Interviewer: A lysine on a loop of the target, a bacterial alpha/beta hydrolase, meets both CDR1 and CDR3 of our nanobody binder.

The target sequence is MKPINLVCFSHGKESGPWGTKIKHLASIAKRLGFNVMSPDYSSEMNPNERVKMLLAKKPQAINKLVLVGSSMGGYVSLVSSKELNPDGLFVLAPAVFLEGFEIQNPKPTAKIIEIVQGWNDVVVPTENVISYANENKITLHLVDSDHRLTSELKNIGDIFEVFLKNVLKIS

The starting binder is QVQLVESGGGLVQAGGSLRLSCAASGIIFSDATFAWYRQDPGKQRALVARILADGYTYYDDSVKGRFTISRDNAKNTVHLQMNSLKPEDTAVYYCNAEPPAGLTEYWGQGTQVTVSS

Folding the sequences together gives this model.
Amino acid sequence: MKPINLVCFSHGKESGPWGTKIKHLASIAKRLGFNVMSPDYSSEMNPNERVKMLLAKKPQAINKLVLVGSSMGGYVSLVSSKELNPDGLFVLAPAVFLEGFEIQNPKPTAKIIEIVQGWNDVVVPTENVISYANENKITLHLVDSDHRLTSELKNIGDIFEVFLKNVLKIS
Amino acid sequence: QVQLVESGGGLVQAGGSLRLSCAASGIIFSDATFAWYRQDPGKQRALVARILADGYTYYDDSVKGRFTISRDNAKNTVHLQMNSLKPEDTAVYYCNAEPPAGLTEYWGQGTQVTVSS
């Protein structure tokens, strides 16, 4: 049976499916009446294979589907959105324009798309994400943090809560 | 320069135990993901276990419950405790390291594990 509202998280390389950021954001989603899932990608370090894993999971909801991804998981969520067509797409420090990734500039599909990026990110250069957001006309939140974004976790949670409320308002 | 140096391999009887170690240098250890792979002659390297920067672990089904991967951030070492060893575990074992986000990976030279019946 499909959940009414669903958030599907895609973790990055540095943490498992229930790391600090995902736990925090999942608690917010649950408070707002979303079911949550977080596939475990830890057996696979190739981002395109992770895309295949997400598509094979076929996350679906009766009302609202949201994809949330961090770093490599941001890439996975952006690329997968073309097929999954979520209502919301929320990505943290996404791996865009990053050397080695097959799709440098993934073209996402969602009704509401927001990005959170740290100013001091030395893993995914901040310039990459600024250029990506500008080219694709995506809402970008720049915060005073590094790649992990954990020093801004409360602020990011507040942004995510507003984002989810907006997704729920789509008719 | 990134270096990964494995040790602790050798010959052991079936049912026995070995502990592999991987000393890492030239990498920010606490940010990196580490893994152990193993390789049979003429085959591709296969993932045995992985430990992420946050401590989350993954195990191949063939070793789950018998092998334990761990990391010591103070000593910059990764370990693989191998218990209840079987002849099928015979292989060259490689330490693998991946820094955050990108697709770069580093390999050790490998250490032979041989399990006799």

How should we read the results?

Designer: Every structure and every change in binding is computed, not measured. Numbering runs sequentially along each chain, with no antibody scheme. Mutations are always in the binder, and each step is compared with the incumbent, the best design so far.

Interviewer: Asp54 in CDR2 hydrogen-bonds to the target's Glu14 and Gly16 backbone. In CDR3, Ala101 touches target Glu14 and Val123, and Leu103 touches target Pro47, Gly100 and Phe101. Hypothetically, would Asp54His, Ala101Ile and Leu103Val make binding worse or better?

Designer: Far worse, by prediction. No reliable pose emerges, so the contacts cannot tell us why.

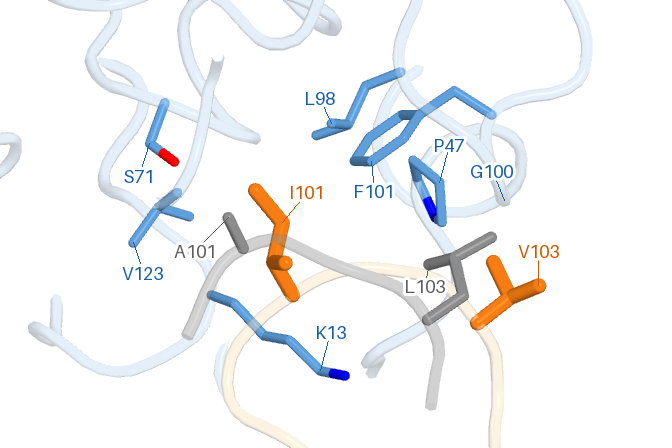
Ala101Ile and Leu103Val near target Phe101 and Val123, with old side chains gray, new ones orange and target residues blue. The close-ups each come from a single predicted structure, whose polar contacts are dashed; some don't hold up in repeat predictions, and the text doesn't count them.

Interviewer: Asp31 in CDR1 grazes target Glu14, Leu52 rests on target Glu14 and Ser15, and Pro99's backbone bonds to target Lys13. Do Asp31Glu, Leu52Glu and Pro99Lys tighten or loosen the modelled complex?

Designer: They loosen it greatly, leaving its geometry uncertain. Extra acid near target Glu14 may be unwelcome.

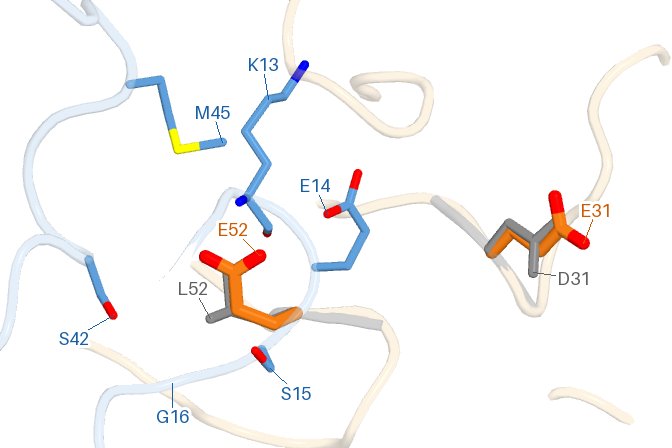
Leu52Glu and Asp31Glu, laid onto the earlier pose, near target Glu14 and Ser15.

Interviewer: Ala53, like Asp54, pairs backbones with target Glu14, while Tyr58 touches target Ser43. How do Ala53Trp, Asp54Glu and Tyr58Trp alter recognition?

Designer: Predicted recognition worsens sharply, with no trustworthy placement. Larger residues might crowd that backbone pairing.

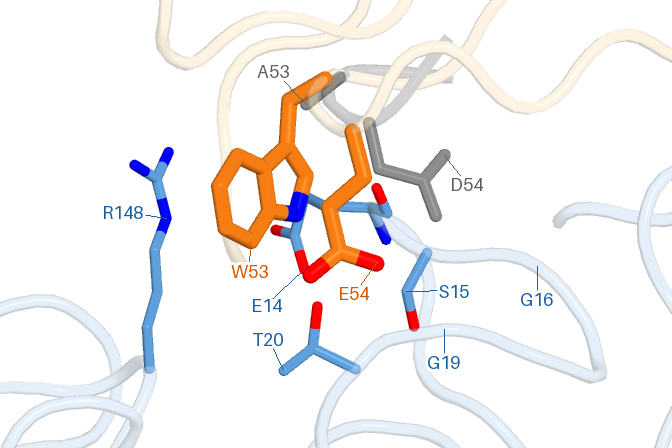
Asp54Glu and Ala53Trp near target Glu14, Ser15 and Gly16.

Interviewer: Tyr56 lies over target Gly16, Pro17 and Ser42 and hydrogen-bonds to target Asp40. Would Tyr56Ile, with Leu52Trp and Asp54Asn along the same target loop, bind less well than the incumbent?

Designer: Yes, far less well in the prediction, which settles on no pose. Isoleucine cannot supply tyrosine's hydrogen bond, one possible cause.

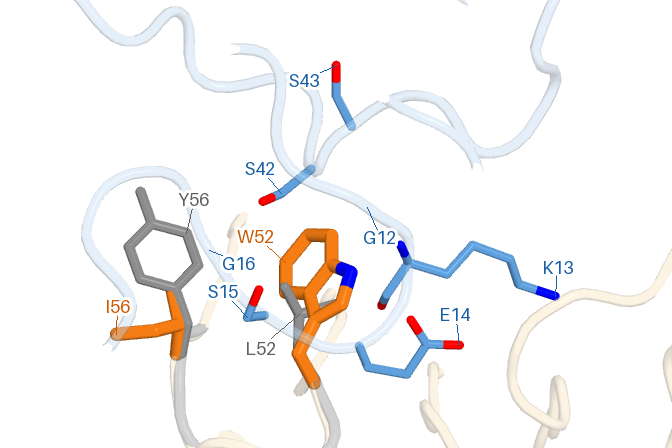
Leu52Trp and Tyr56Ile, laid onto the earlier pose, near target Ser15, Gly16 and Ser42.

Interviewer: Take Asp54Thr, beside target Ser15, and Leu103Phe, beside target Phe101. Would binding be worse or better?

Designer: Predicted binding is much worse. Without a dependable structure, I cannot separate their effects.

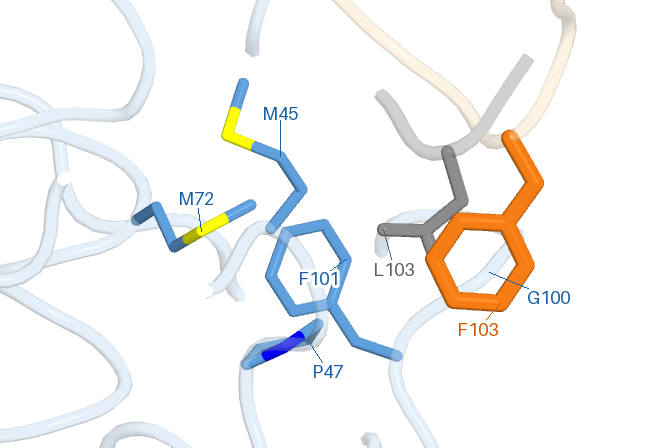
Leu103Phe near target Pro47, Gly100 and Phe101.

Interviewer: Arg50 bonds to target Ser42's backbone, Glu98 forms a salt bridge with target Lys13, and both touch target Met45. Do Arg50Ser and Glu98Tyr tighten or loosen the complex?

Designer: The modelled complex loosens greatly and loses definition. Serine may be too short to replace arginine, and tyrosine too bulky here.

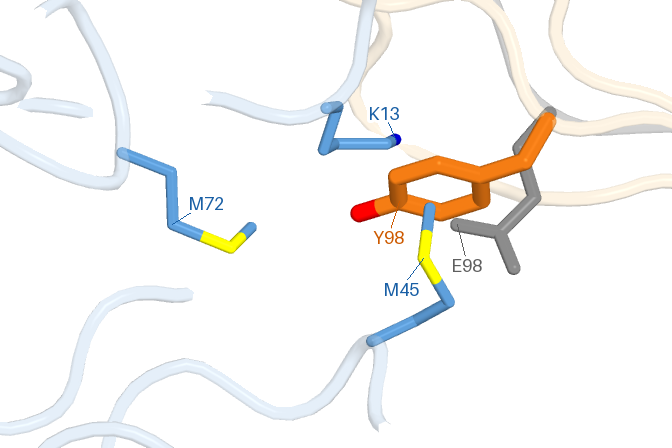
Glu98Tyr, laid onto the earlier pose, near target Lys13 and Met45.

Interviewer: Thr33 bonds to target Lys13's backbone, Pro99 also bonds to that lysine, and Pro100 touches target Glu14 and Val123. How do Thr33His, Pro99Asp and Pro100Ser alter recognition?

Designer: It worsens greatly in the prediction, with no convincing arrangement. Losing both prolines may leave CDR3 too flexible.

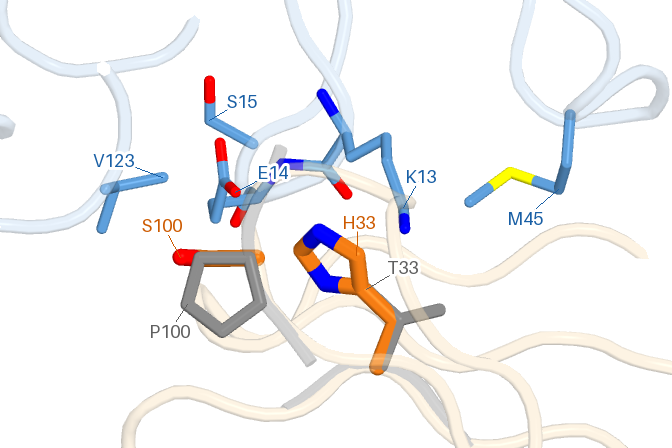
Thr33His and Pro100Ser, laid onto the earlier pose, near target Lys13, Glu14 and Val123.

Interviewer: Ala53 and Pro100 both rest against target Glu14. Would Ala53Asn with Pro100Asn bind less well?

Designer: Yes, far less well, as computed. The pose is unresolved and the cause unclear. The starting design remains the incumbent.

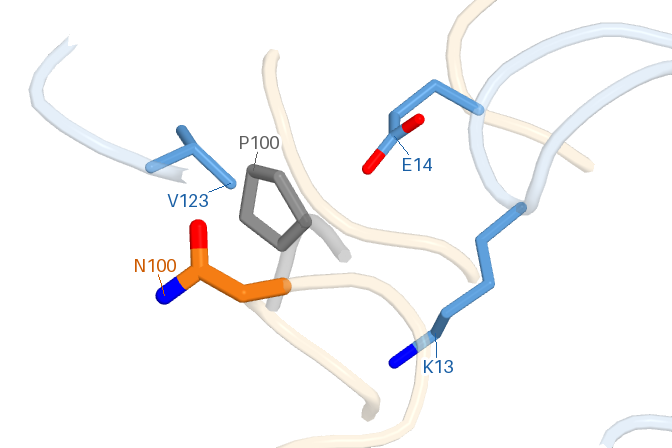
Pro100Asn, laid onto the earlier pose, near target Lys13, Glu14 and Val123.

Interviewer: Gly102 in CDR3 offers just a backbone hydrogen bond to target Lys13. Would Gly102Phe make binding worse or better?

Designer: Better, by prediction, and it becomes the incumbent. The ring nestles among target Lys13, Met72, Ala95, Leu98, Phe101, Val123 and Val124, while binder Ala101 takes over the backbone bond. Some packing elsewhere goes, but filling this largely hydrophobic pocket probably outweighs that.

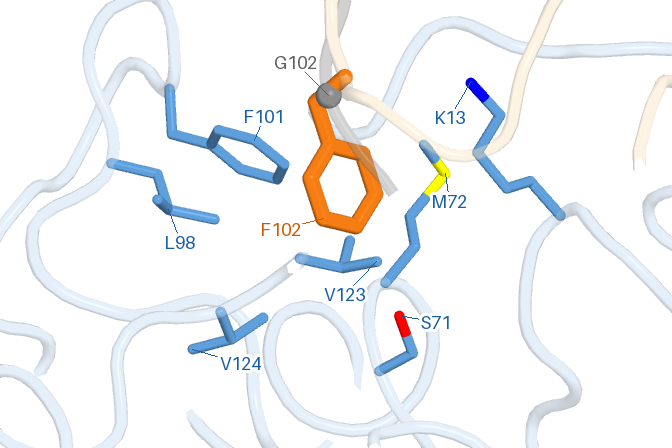
Gly102Phe among target Lys13, Met72, Leu98, Phe101 and Val123.

Interviewer: Leu52 still touches target Glu14 and Ser15, and Glu98 still pairs with target Lys13. Do Leu52Arg and Glu98Phe tighten or loosen the complex?

Designer: They loosen it markedly in the model, which finds no credible pose. Arginine might repel target Lys13 just as that lysine loses its acidic partner.

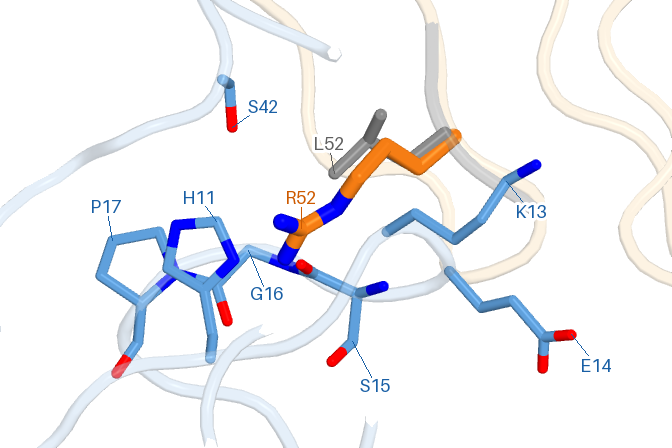
Leu52Arg, laid onto the earlier pose, near target Lys13, Glu14 and Ser15.

Interviewer: At those same contacts, take Leu52Phe and Glu98Gln, adding Pro99Gly, where the backbone bonds to target Lys13. How does recognition change?

Designer: Predicted recognition improves, and all three carry forward. Phe52 extends the packing to target Lys13 and Ser42. Gln98 touches target Lys13 and Met45 without a salt bridge, and Gly99 keeps the backbone bond, though Asp54 loses its bonds. The broader ring may help, but this step does not isolate it.

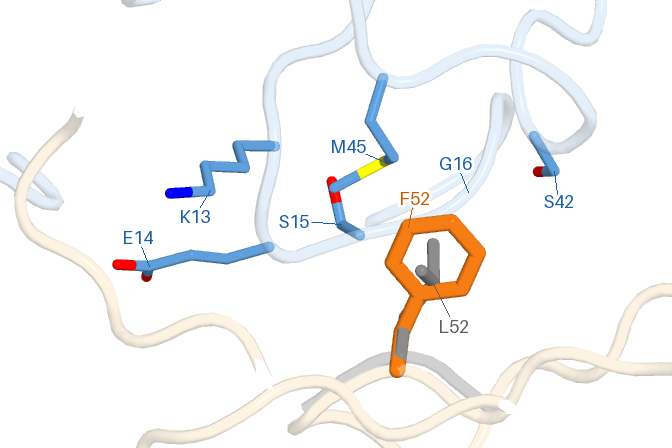
Leu52Phe against target Lys13, Glu14, Ser15 and Ser42.

Interviewer: Asp54 now rests on target Ser15, and Phe102 on target Met72 and Phe101. Would Asp54Leu with Phe102Leu bind less well?

Designer: Yes, the prediction is far worse, with no firm placement. Leucine may underfill the pocket, but every variant replacing Asp54 has also fared badly.

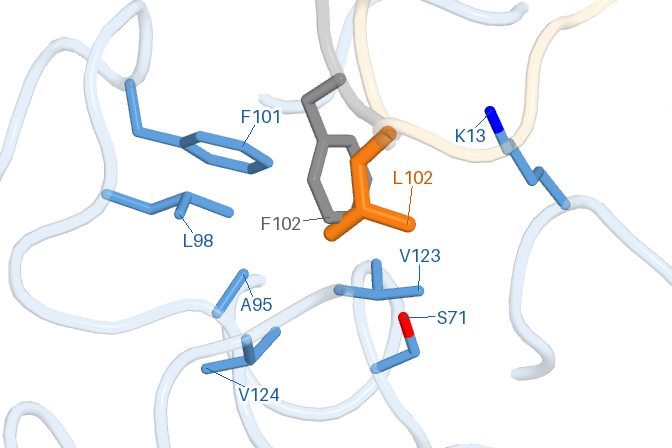
Phe102Leu near target Leu98, Phe101 and Val123.

Interviewer: Tyr56 covers target Gly16 and Pro17 and bonds to target Asp40, while Thr104 brushes target Lys13. Would Tyr56Trp and Thr104Ser make binding worse or better?

Designer: Better, as modelled, giving a new incumbent. Trp56 keeps those contacts and adds a hydrogen bond to target Ser42, and Ala53 and Asp54 regain bonds to the target backbone. Ser104 still only brushes the lysine, so I suspect the tryptophan, a broad ring that can also donate a hydrogen bond.

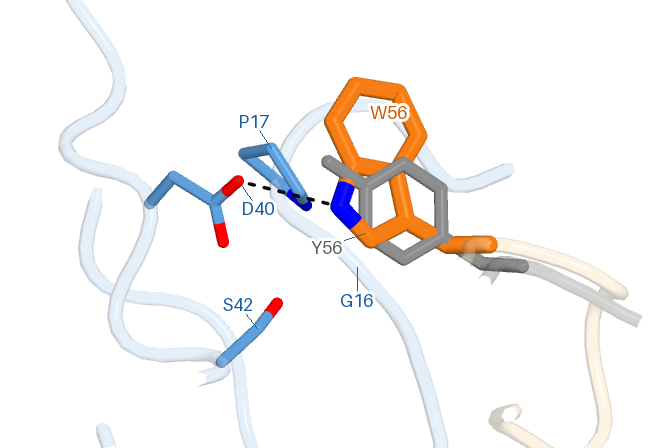
Tyr56Trp beside target Gly16, Pro17, Asp40 and Ser42.

Interviewer: Gln98 touches target Lys13 and Met45, and Pro100 touches target Glu14. Do Gln98Glu and Pro100Glu tighten or loosen the complex?

Designer: Neither; predicted binding is about the same, so the incumbent stays. Glu98 forms a salt bridge with target Lys13 and Glu100 with target Arg148, but Glu100 also sits near target Glu14. Repulsion and the cost of shedding water may cancel the gains.

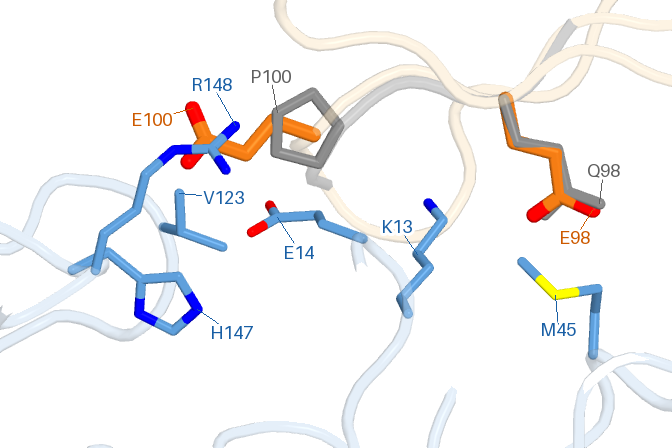
Pro100Glu and Gln98Glu near target Lys13, Glu14 and Arg148.

Interviewer: Tyr58 lies on target Ser42 and Ser43, and Leu103 on target Glu99. How do Tyr58Trp and Leu103Pro alter recognition?

Designer: It improves in the prediction, and both are kept. Trp58 covers the same serines, Pro103 only skims target Glu99, and Gln98 leaves target Lys13. The contacts do not explain the gain, though proline might steady CDR3. Tyr58Trp appeared in a poor variant earlier, so one bad combination need not rule out a mutation.

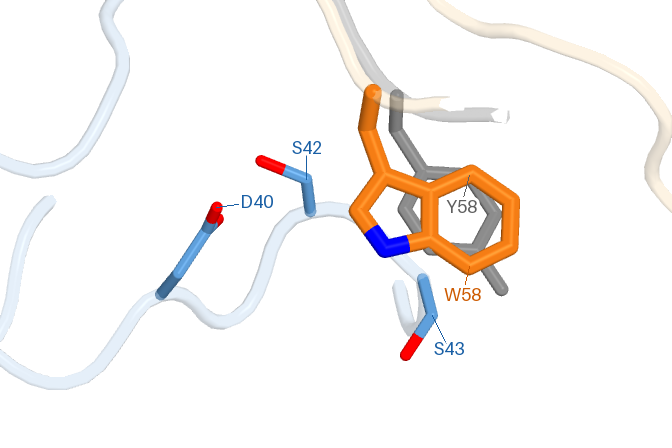
Tyr58Trp beside target Asp40, Ser42 and Ser43.

Interviewer: Phe52 spans target Lys13 through Gly16, plus Ser42. Would Phe52Ile bind less well than the incumbent?

Designer: Yes, less well, by prediction. Isoleucine loses target Lys13 and Gly16, and binder Thr33 and Ala53 lose their bonds to the target backbone. The flat ring seems to seat this loop in a way a branched side chain does not.

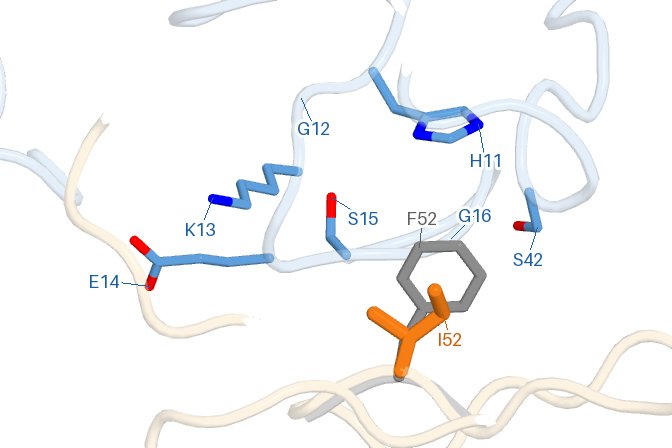
Phe52Ile near target Lys13, Glu14, Ser15, Gly16 and Ser42.

Interviewer: With Phe52 on that loop and Phe102 in the pocket by target Met72, would Phe52Leu and Phe102Gly make binding worse or better?

Designer: Predicted binding is worse, so the incumbent stands. Leu52 touches only target Ser15 and Ser42, and Gly102 trades the pocket for a backbone bond to target Lys13. New hydrogen bonds elsewhere apparently cannot replace the lost packing.

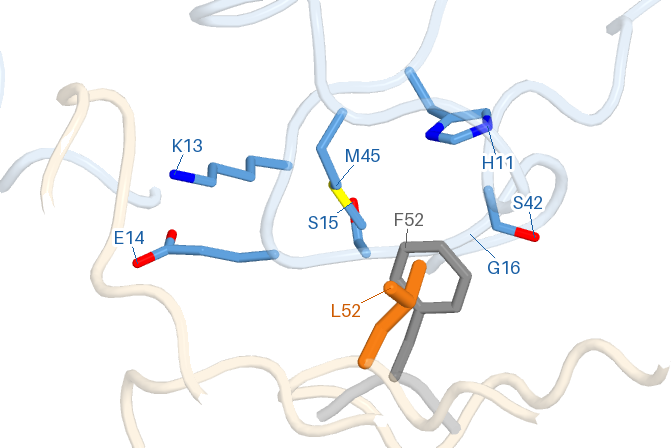
Phe52Leu near target Lys13, Ser15 and Ser42.

Interviewer: Which design is best overall?

Designer: The one carrying Leu52Phe, Tyr56Trp, Tyr58Trp, Glu98Gln, Pro99Gly, Gly102Phe, Leu103Pro and Thr104Ser. It is predicted to bind far better than the start, with a confidently modelled interface.

Its sequence is QVQLVESGGGLVQAGGSLRLSCAASGIIFSDATFAWYRQDPGKQRALVARIFADGWTWYDDSVKGRFTISRDNAKNTVHLQMNSLKPEDTAVYYCNAQGPAFPSEYWGQGTQVTVSS

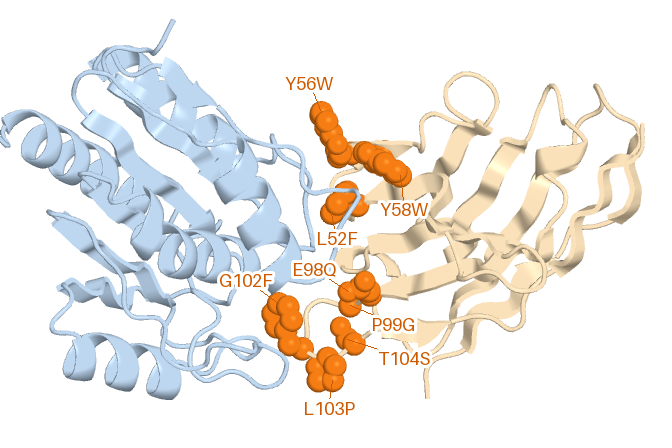
The final complex, with the target pale blue, the binder pale orange and side chains that differ from the start as orange spheres.

Interviewer: What does this target want from a binder?

Designer: The predictions favor aromatic packing supported by hydrogen bonds. The clearest cases, each isolated by a single mutation, are binder Phe102 in the hydrophobic pocket and Phe52 across the target's Lys13 loop. Tryptophans suit binder positions 56 and 58, around target Asp40, Ser42 and Ser43, though both arrive with other changes.

Binder Thr33, Gly99, Ala101 and Ser104 hydrogen-bond to target Lys13, while Arg50, Ala53 and Asp54 hold the target backbone nearby. Neutral glutamine suffices at binder position 98, and added salt bridges bring no clear predicted gain.

The predictions argue against shrinking either phenylalanine. More tentatively, since these changes only come in combinations, they discourage replacing Asp54, enlarging Ala53, putting charge at binder position 52 or placing an aromatic ring at 98.